Side-chain replacements in a nanobody against a Methylorubrum DUF6894 protein

The target was a DUF6894 domain-containing protein from Methylorubrum: MPRYFFDVEDGDRTVDEVGMELEGPRAAAVEAMKTLLEIGRFEVVIKDERRLTGVVRDESGKSVYRTEMAIEADWIINDGQARVPA

The starting nanobody, numbered sequentially along the chain: QVQLVESGGGLVQAGGSLRLSCTASGRGFSVIQMAWFRQAPGKEREFLATVKWSSKSPYYMDSVKGRFTISRDKGKNTVYLQMDSLKPEDTAVYYCTALARPERISFYWGQGTQVTVSS

Computed backbone of the complex, before any changes:
Amino acid sequence: MPRYFFDVEDGDRTVDEVGMELEGPRAAAVEAMKTLLEIGRFEVVIKDERRLTGVVRDESGKSVYRTEMAIEADWIINDGQARVPA
Amino acid sequence: QVQLVESGGGLVQAGGSLRLSCTASGRGFSVIQMAWFRQAPGKEREFLATVKWSSKSPYYMDSVKGRFTISRDKGKNTVYLQMDSLKPEDTAVYYCTALARPERISFYWGQGTQVTVSS
């Protein structure tokens, strides 16, 4: 089976040097999206805002798929009343 | 199928230091990010520090910044937590976690190692 590599960017680049054997590019696209979702699950306790980019490379080193995930969150603060919760 | 084993916990006097280690083992896996958490009795689990595997970029919670240092050794699949200037409030079970990809991406957790800081 072909091997695909799953790089992630979030201000820094994390290069996948191991990769995964998958049946084809559609399976690799799904794995890339799952990768970003799991990183987001992990980081939700750390940051209020996240922007993650995933890039799939094939065995030749060519980028074949890109996906992005963004979470934007704000407290709703009414004038003269609310504080950001602790 | 990734297994994490923490070590390095123990009893230490306030002001002292400990170095925790966590080694990932298994077949055909890649690590994306590793982190340390702790849980004191009766309290919620607290995130402490994380490091991305490829880039070495660490991130720390304010409660431990300047006292704790996270580092990693890719050749040994090991993450470390150097804990300096320990306080009795640091007493907890310390857990290592990894975001890794064997057959599917998932969080993997260690069993925890006890750290006790006596005053």
């Amino acid at each position: 089976m072909p091997r695909y590599f799953f790089d992630v960017e979030d201000g820094d680049r994390t290069v996948d040097e191991v990769g995964m054997e998958l049946e084809g590019p559609r399976a690799a696209a799904v794995e890339a999206m799952k990768t970003l979702l799991e990183i987001g699950r992990f980081e939700v306790v750390i940051k209020d805002e996240r922007r993650l980019t995933g890039v799939v490379r094939d065995e030749s080193g060519k980028s074949v798929y890109r996906t992005e995930m963004a979470i934007e969150a704000d407290w709703i603060i009414n004038d003269g009343q609310a504080r950001v919760p602790a | 199928q990734v297994q994490l084993v923490e070590s390095g916990g123990g009893l230490v006097q306030a002001g002292g230091s400990l170095r925790l280690s966590c080694t990932a083992s298994g077949r055909g896996f890649s690590v994306i990010q590793m982190a340390w958490f702790r849980q004191a009795p009766g309290k919620e689990r607290e995130f402490l520090a994380t490091v991305k595997w490829s880039s070495k970029s660490p991130y720390y919670m304010d409660s431990v910044k300047g006292r704790f240092t996270i580092s990693r050794d890719k050749g040994k699949n090991t993450v470390y937590l150097q804990m300096d200037s320990l306080k009795p409030e640091d007493t907890a079970v310390y857990y290592c976690t990894a975001l890794a990809r064997p057959e599917r991406i998932s969080f993997y957790w260690g069993q925890g190692t006890q750290v006790t800081v006596s005053s």

Nothing was measured here; every structure and outcome is a computed prediction.

With I32Y, S55G and F107T, affinity was predicted to rise. In CDR1, Ile32 had only grazed the target, whereas Tyr32 lay against target Val8, Thr14 and Thr35 and hydrogen-bonded to the backbone of Phe6. Gly55 gave up a contact with target Asp12, and Thr107 kept target Phe42 but lost Arg41. Tyrosine's reach and hydroxyl offered a plausible explanation, though the replacements were not separated. This variant became the reference, the design on which further replacements were made.

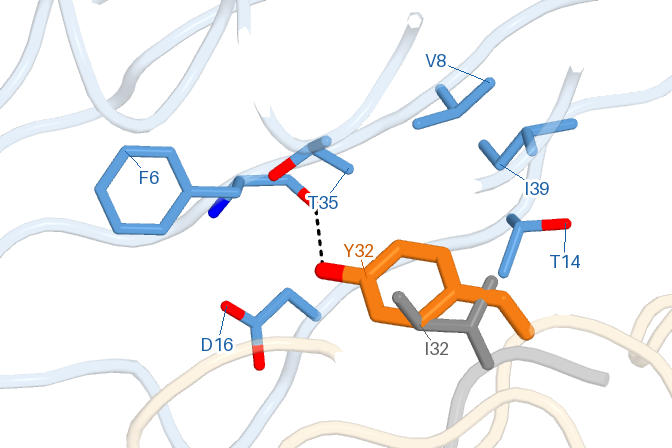
I32Y near target Phe6, Val8, Thr14 and Thr35, with the old side chain gray, the new one orange and target residues blue. Dashes in these pictures mark polar contacts in a single prediction; the text follows the consensus of the predictions, so the two can differ.

The predicted outcome of S30T was a gain in binding. This CDR1 position kept its hydrogen bond to target Asp16 and now also rested against it, so the added methyl probably improved the fit without sacrificing the hydroxyl. Thr30 was carried forward.

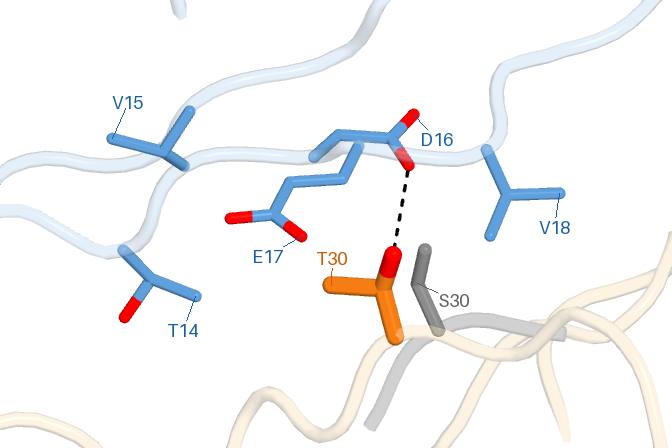
S30T beside target Asp16 and its neighbors.

Compared with the reference, the variant carrying F29I, K56G and R101F lost predicted affinity. In CDR3, Arg101 had formed a salt bridge with target Glu31 and a hydrogen bond to Thr35, neither possible for a phenylalanine side chain. Binder Thr30 and Tyr32 lost hydrogen bonds too. Ile29 had no stable contact, and Gly56 loosened the contact with target Asp12. The reference stood.

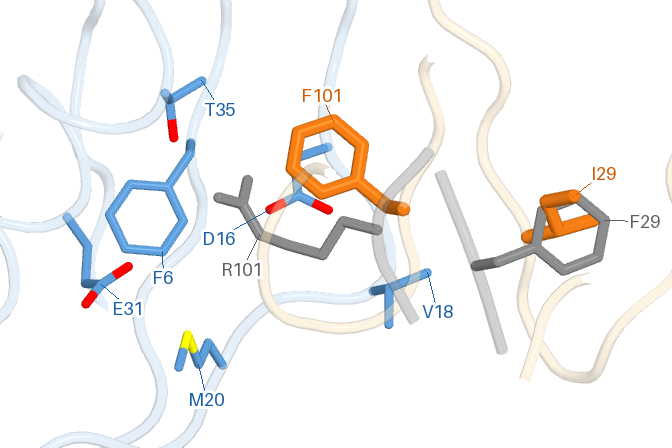
R101F and F29I with target Phe6, Asp16, Val18, Glu31 and Thr35.

For P102S with E103S, modelled binding improved, and both were kept. These CDR3 positions only brushed target Val18 and Met20, before and after, so the contacts did not explain the gain. Removing a negative charge near an acidic surface may have helped.

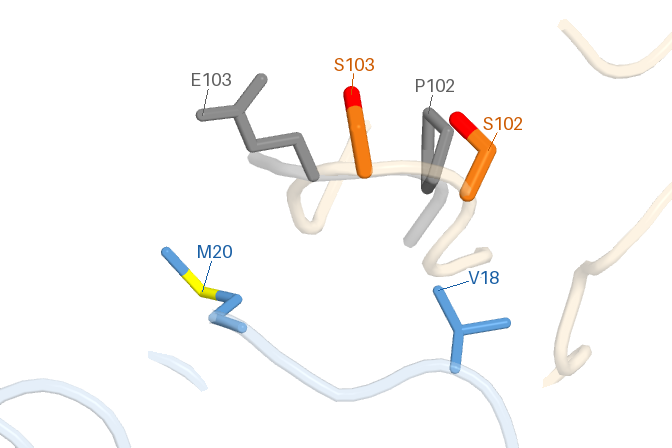
E103S and P102S near target Val18 and Met20.

Next came G28T, Q33A and S54T, predicted to enhance binding. Thr28 settled against target Val18, which glycine had hardly reached. Ala33 kept target Phe42 but surrendered a hydrogen bond to Glu43, which binder Thr50 and Lys52 now touched, perhaps given room by the smaller side chain. Thr54 stayed against target Asp12. All three entered the reference.

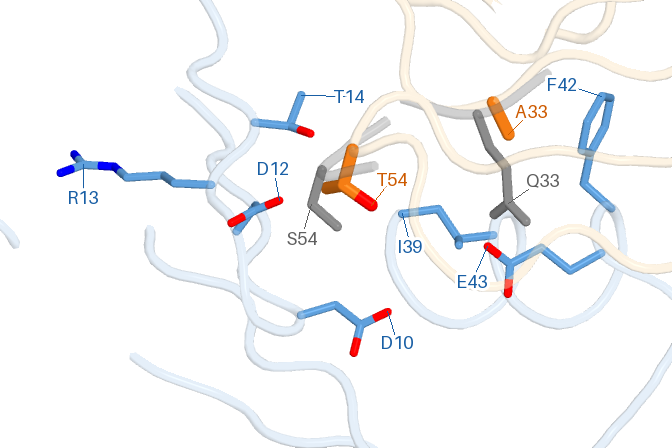
S54T and Q33A with target Asp12, Phe42 and Glu43.

With T54S and I105L, affinity was expected to hold about steady. Ser54 still met target Asp12, and Leu105 in CDR3 covered Thr35 and Glu38 on the target helix as isoleucine had. Similar side chains made similar contacts, and neither was adopted.

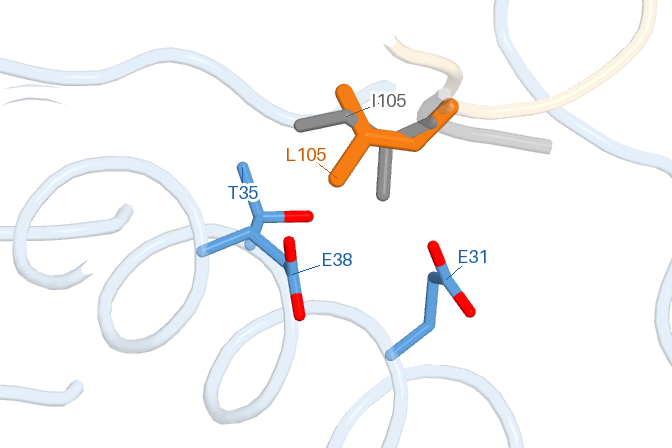
I105L beside target Glu31, Thr35 and Glu38.

The computed outcome of Y32Q, K52F and R104F was a large loss of binding. Of tyrosine's target partners, Gln32 retained only Thr14. In CDR2, Phe52 could not reproduce lysine's salt bridge to target Asp10, and Phe104 drew away from target Met20. Losing both a well-seated ring and a charge pair probably mattered, and the variant was dropped.

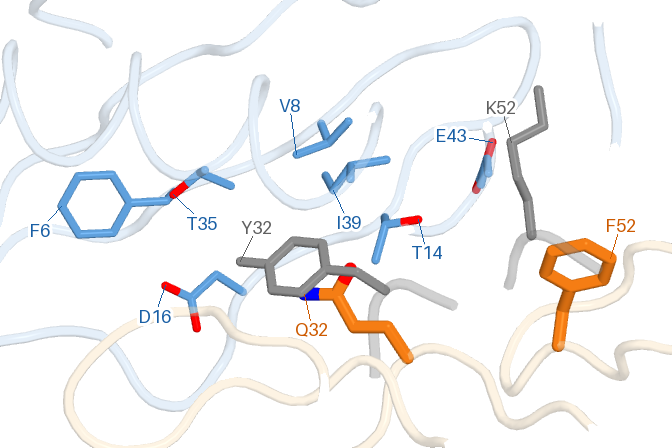
Y32Q and K52F with target Phe6, Val8, Thr14, Ile39 and Glu43.

Relative to the reference, R101F alone showed lower predicted affinity and was discarded. Arginine had bridged target Asp16 and Glu31 and hydrogen-bonded to Thr35; phenylalanine merely leaned on Asp16 and Thr35. Binder Arg104 picked up Glu31, but came close to the like-charged target Lys34, and binder Thr30 and Tyr32 again lost hydrogen bonds. This acidic site apparently needed a positive hydrogen-bond donor more than a hydrophobic ring.

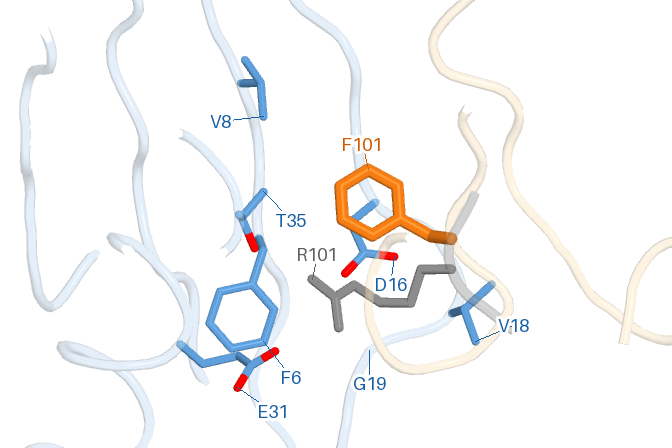
R101F among target Phe6, Asp16, Glu31 and Thr35.

For A33Y, A98L and R104K, predicted binding worsened, leaving the reference unchanged. Tyr33 added a hydrogen bond to target Asp10 and contact with Ile39, but binder Thr50 and Lys52 lost their contact with target Glu43, possibly through crowding. Leu98 remained marginal to target Phe42, and Lys104 kept target Met20. New contacts did not guarantee a better design.

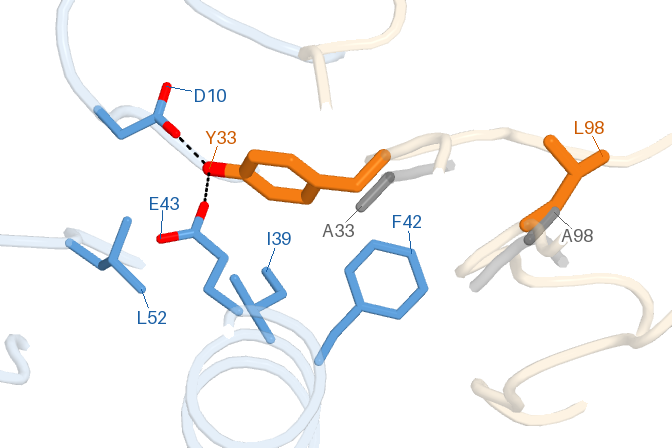
A33Y and A98L near target Asp10, Ile39, Phe42 and Glu43.

T28S, T50P and I105L came next, with little predicted effect on binding. Ser28 and Pro50 eased away from target Val18 and Glu43 respectively, suggesting those contacts were dispensable, and Leu105 again matched isoleucine. None was retained.

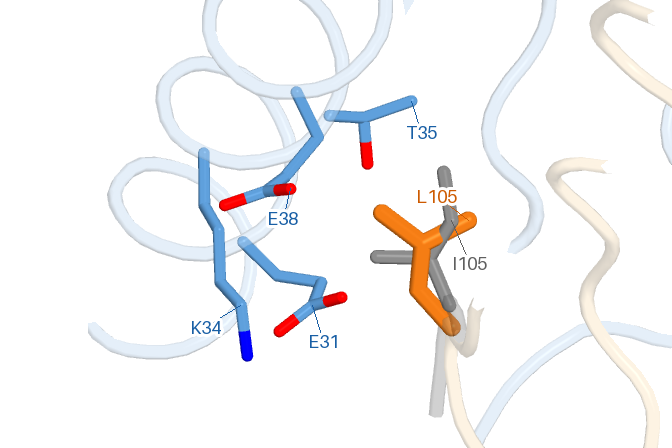
I105L with target Glu31, Lys34, Thr35 and Glu38.

With R101F and S106K, affinity was predicted to fall sharply. Phe101 touched target Phe6 and Asp16 but again lacked arginine's salt bridges. Lys106, replacing a serine with no stable contact, scarcely reached target Glu38. Why this pair fared worse than R101F alone was unclear from the contacts, and it was set aside.

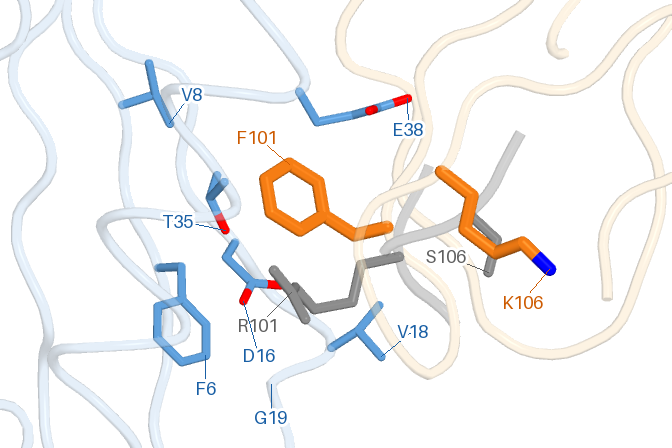
R101F and S106K with target Phe6, Asp16, Thr35 and Glu38.

The predicted outcome of T30V, Y32E and M34Q, all in CDR1, was a large loss of binding. No reliable complex emerged, so new contacts could not be read. Valine lacked the hydroxyl suited to target Asp16, and glutamate put a negative charge where tyrosine had met Val8 and Ile39; either could have hurt. Met34 had only skimmed target Phe42. The reference stood.

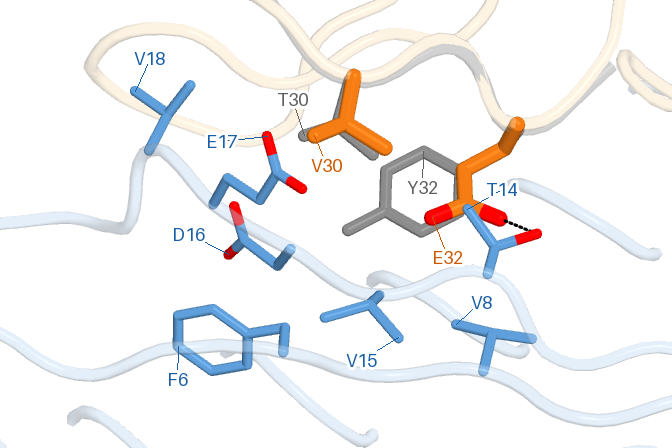
Y32E and T30V with target Phe6, Val8, Thr14, Asp16 and Glu17.

Compared with the reference, the variant carrying F29I, T54S and S57T gained predicted affinity and took its place. Thr54 had simply rested on target Asp12. Ser54 nestled against the target's Val8 and Glu9, formed backbone-to-backbone hydrogen bonds with Asp10 and Asp12, and bonded to Thr14. Binder Lys52 reached target Ile39 and Leu52, and framework Arg72 paired with target Asp12. Ile29 and Thr57 made little or no contact, but since T54S had earlier been neutral alongside I105L, they may have helped indirectly by shaping the loops.

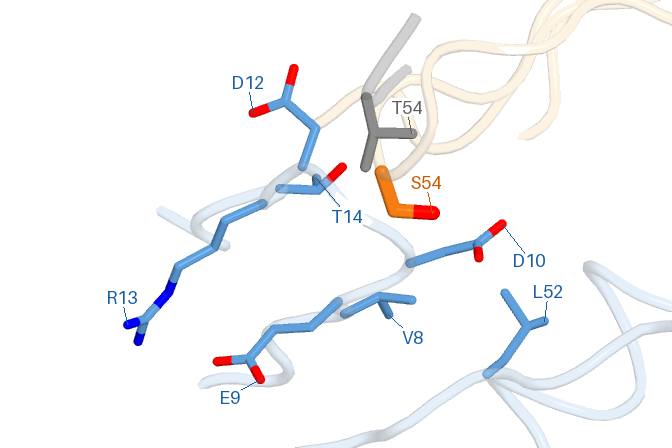
T54S with target Val8, Glu9, Asp10, Asp12 and Thr14, the old binder overlaid on the new pose.

For S54D with L99P, modelled binding worsened greatly, with no dependable placement on the target. Aspartate would have faced the target's acidic Glu9, Asp10 and Asp12. Proline removed the CDR3 leucine that had covered target Glu38, Ile39 and Phe42, and may have distorted the loop. Neither was kept.

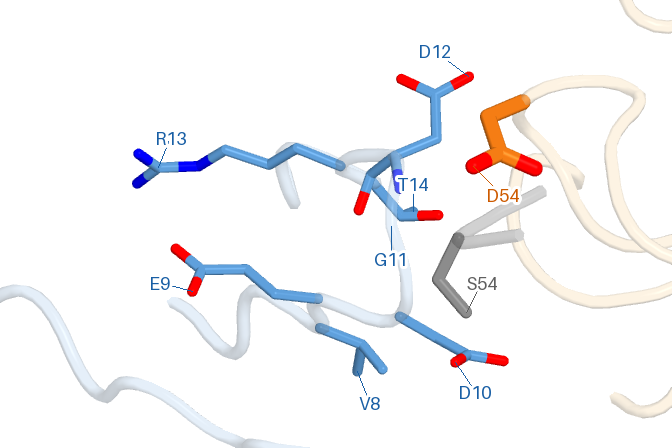
S54D near target Glu9, Asp10 and Asp12, the variant overlaid on the earlier design's pose.

Y32M, S54K and G55L followed, predicted to reduce binding greatly. The binder shifted, and Met32 kept only target Thr14. Lys54 touched target Asp12 and bonded to the Arg13 backbone but lost serine's hydrogen-bond network, while Leu55 pressed against Asp12. Bulk in this close-fitting CDR2 turn may have outweighed lysine's favorable charge. The variant was dropped.

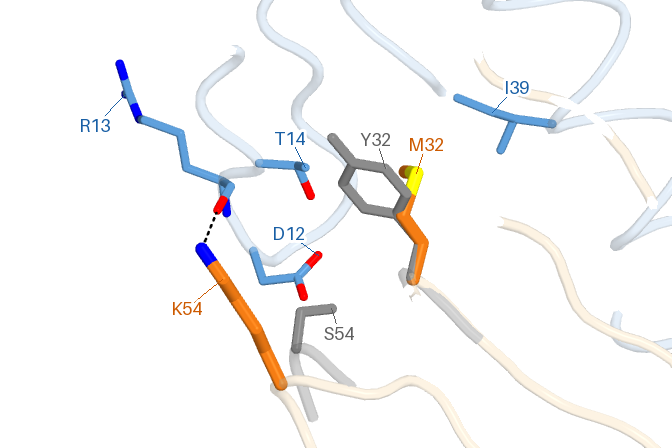
S54K and Y32M with target Asp12, Arg13, Thr14 and Ile39, the old binder overlaid on the new pose.

With T30A, T50L and R104K, affinity was expected to fall steeply. Ala30 touched target Val18 but lost threonine's hydrogen bonds to Asp16 and the Glu17 backbone. Leu50 gained target Phe42 and Ile46, yet binder Lys52 lost target Ile39 and Leu52, and Lys104 left target Met20. The missing hydroxyl was one plausible cause, and the reference stood.

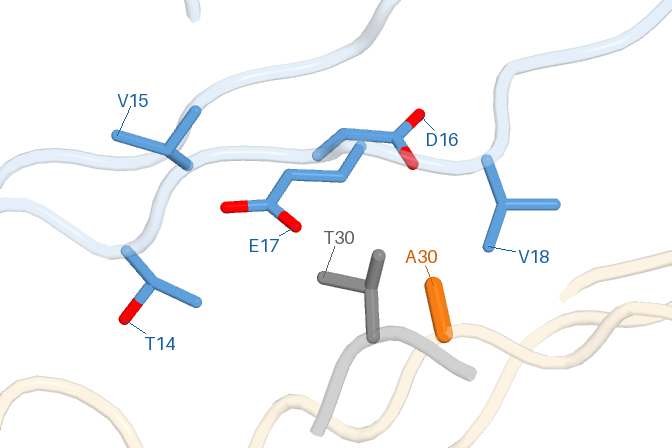
T30A beside target Asp16, Glu17 and Val18.

The best design overall carried G28T, F29I, S30T, I32Y, Q33A, S55G, S57T, P102S, E103S and F107T, with position 54 back to serine. Its interface was confidently modelled and its predicted binding far better than at the start.

Its sequence: QVQLVESGGGLVQAGGSLRLSCTASGRTITVYAMAWFRQAPGKEREFLATVKWSGKTPYYMDSVKGRFTISRDKGKNTVYLQMDSLKPEDTAVYYCTALARSSRISTYWGQGTQVTVSS

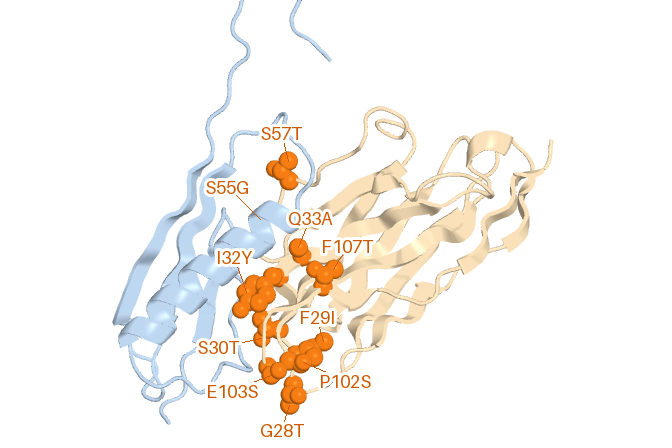
The final complex, target pale blue and binder pale orange, with side chains differing from the start as orange spheres.

The predictions favored a binder that met this target's acidic residues with positive charges and hydroxyls: Arg101 for target Asp16 and Glu31, Lys52 for Asp10 and Glu43, framework Arg72 and Lys74 for Asp12, and Thr30 for Asp16. They also favored Tyr32 between the target's strand and helix, small residues at binder positions 33, 54 and 55, and aliphatic Leu99 and Ile105 along the helix, with leucine apparently tolerated at 105. The clearest thing to avoid was phenylalanine at 101. On the weaker evidence of combined replacements, the predictions also disfavored losing the hydroxyl at 30, the tyrosine at 32 or the charge at 52, proline at 99, and charge or bulk at 54.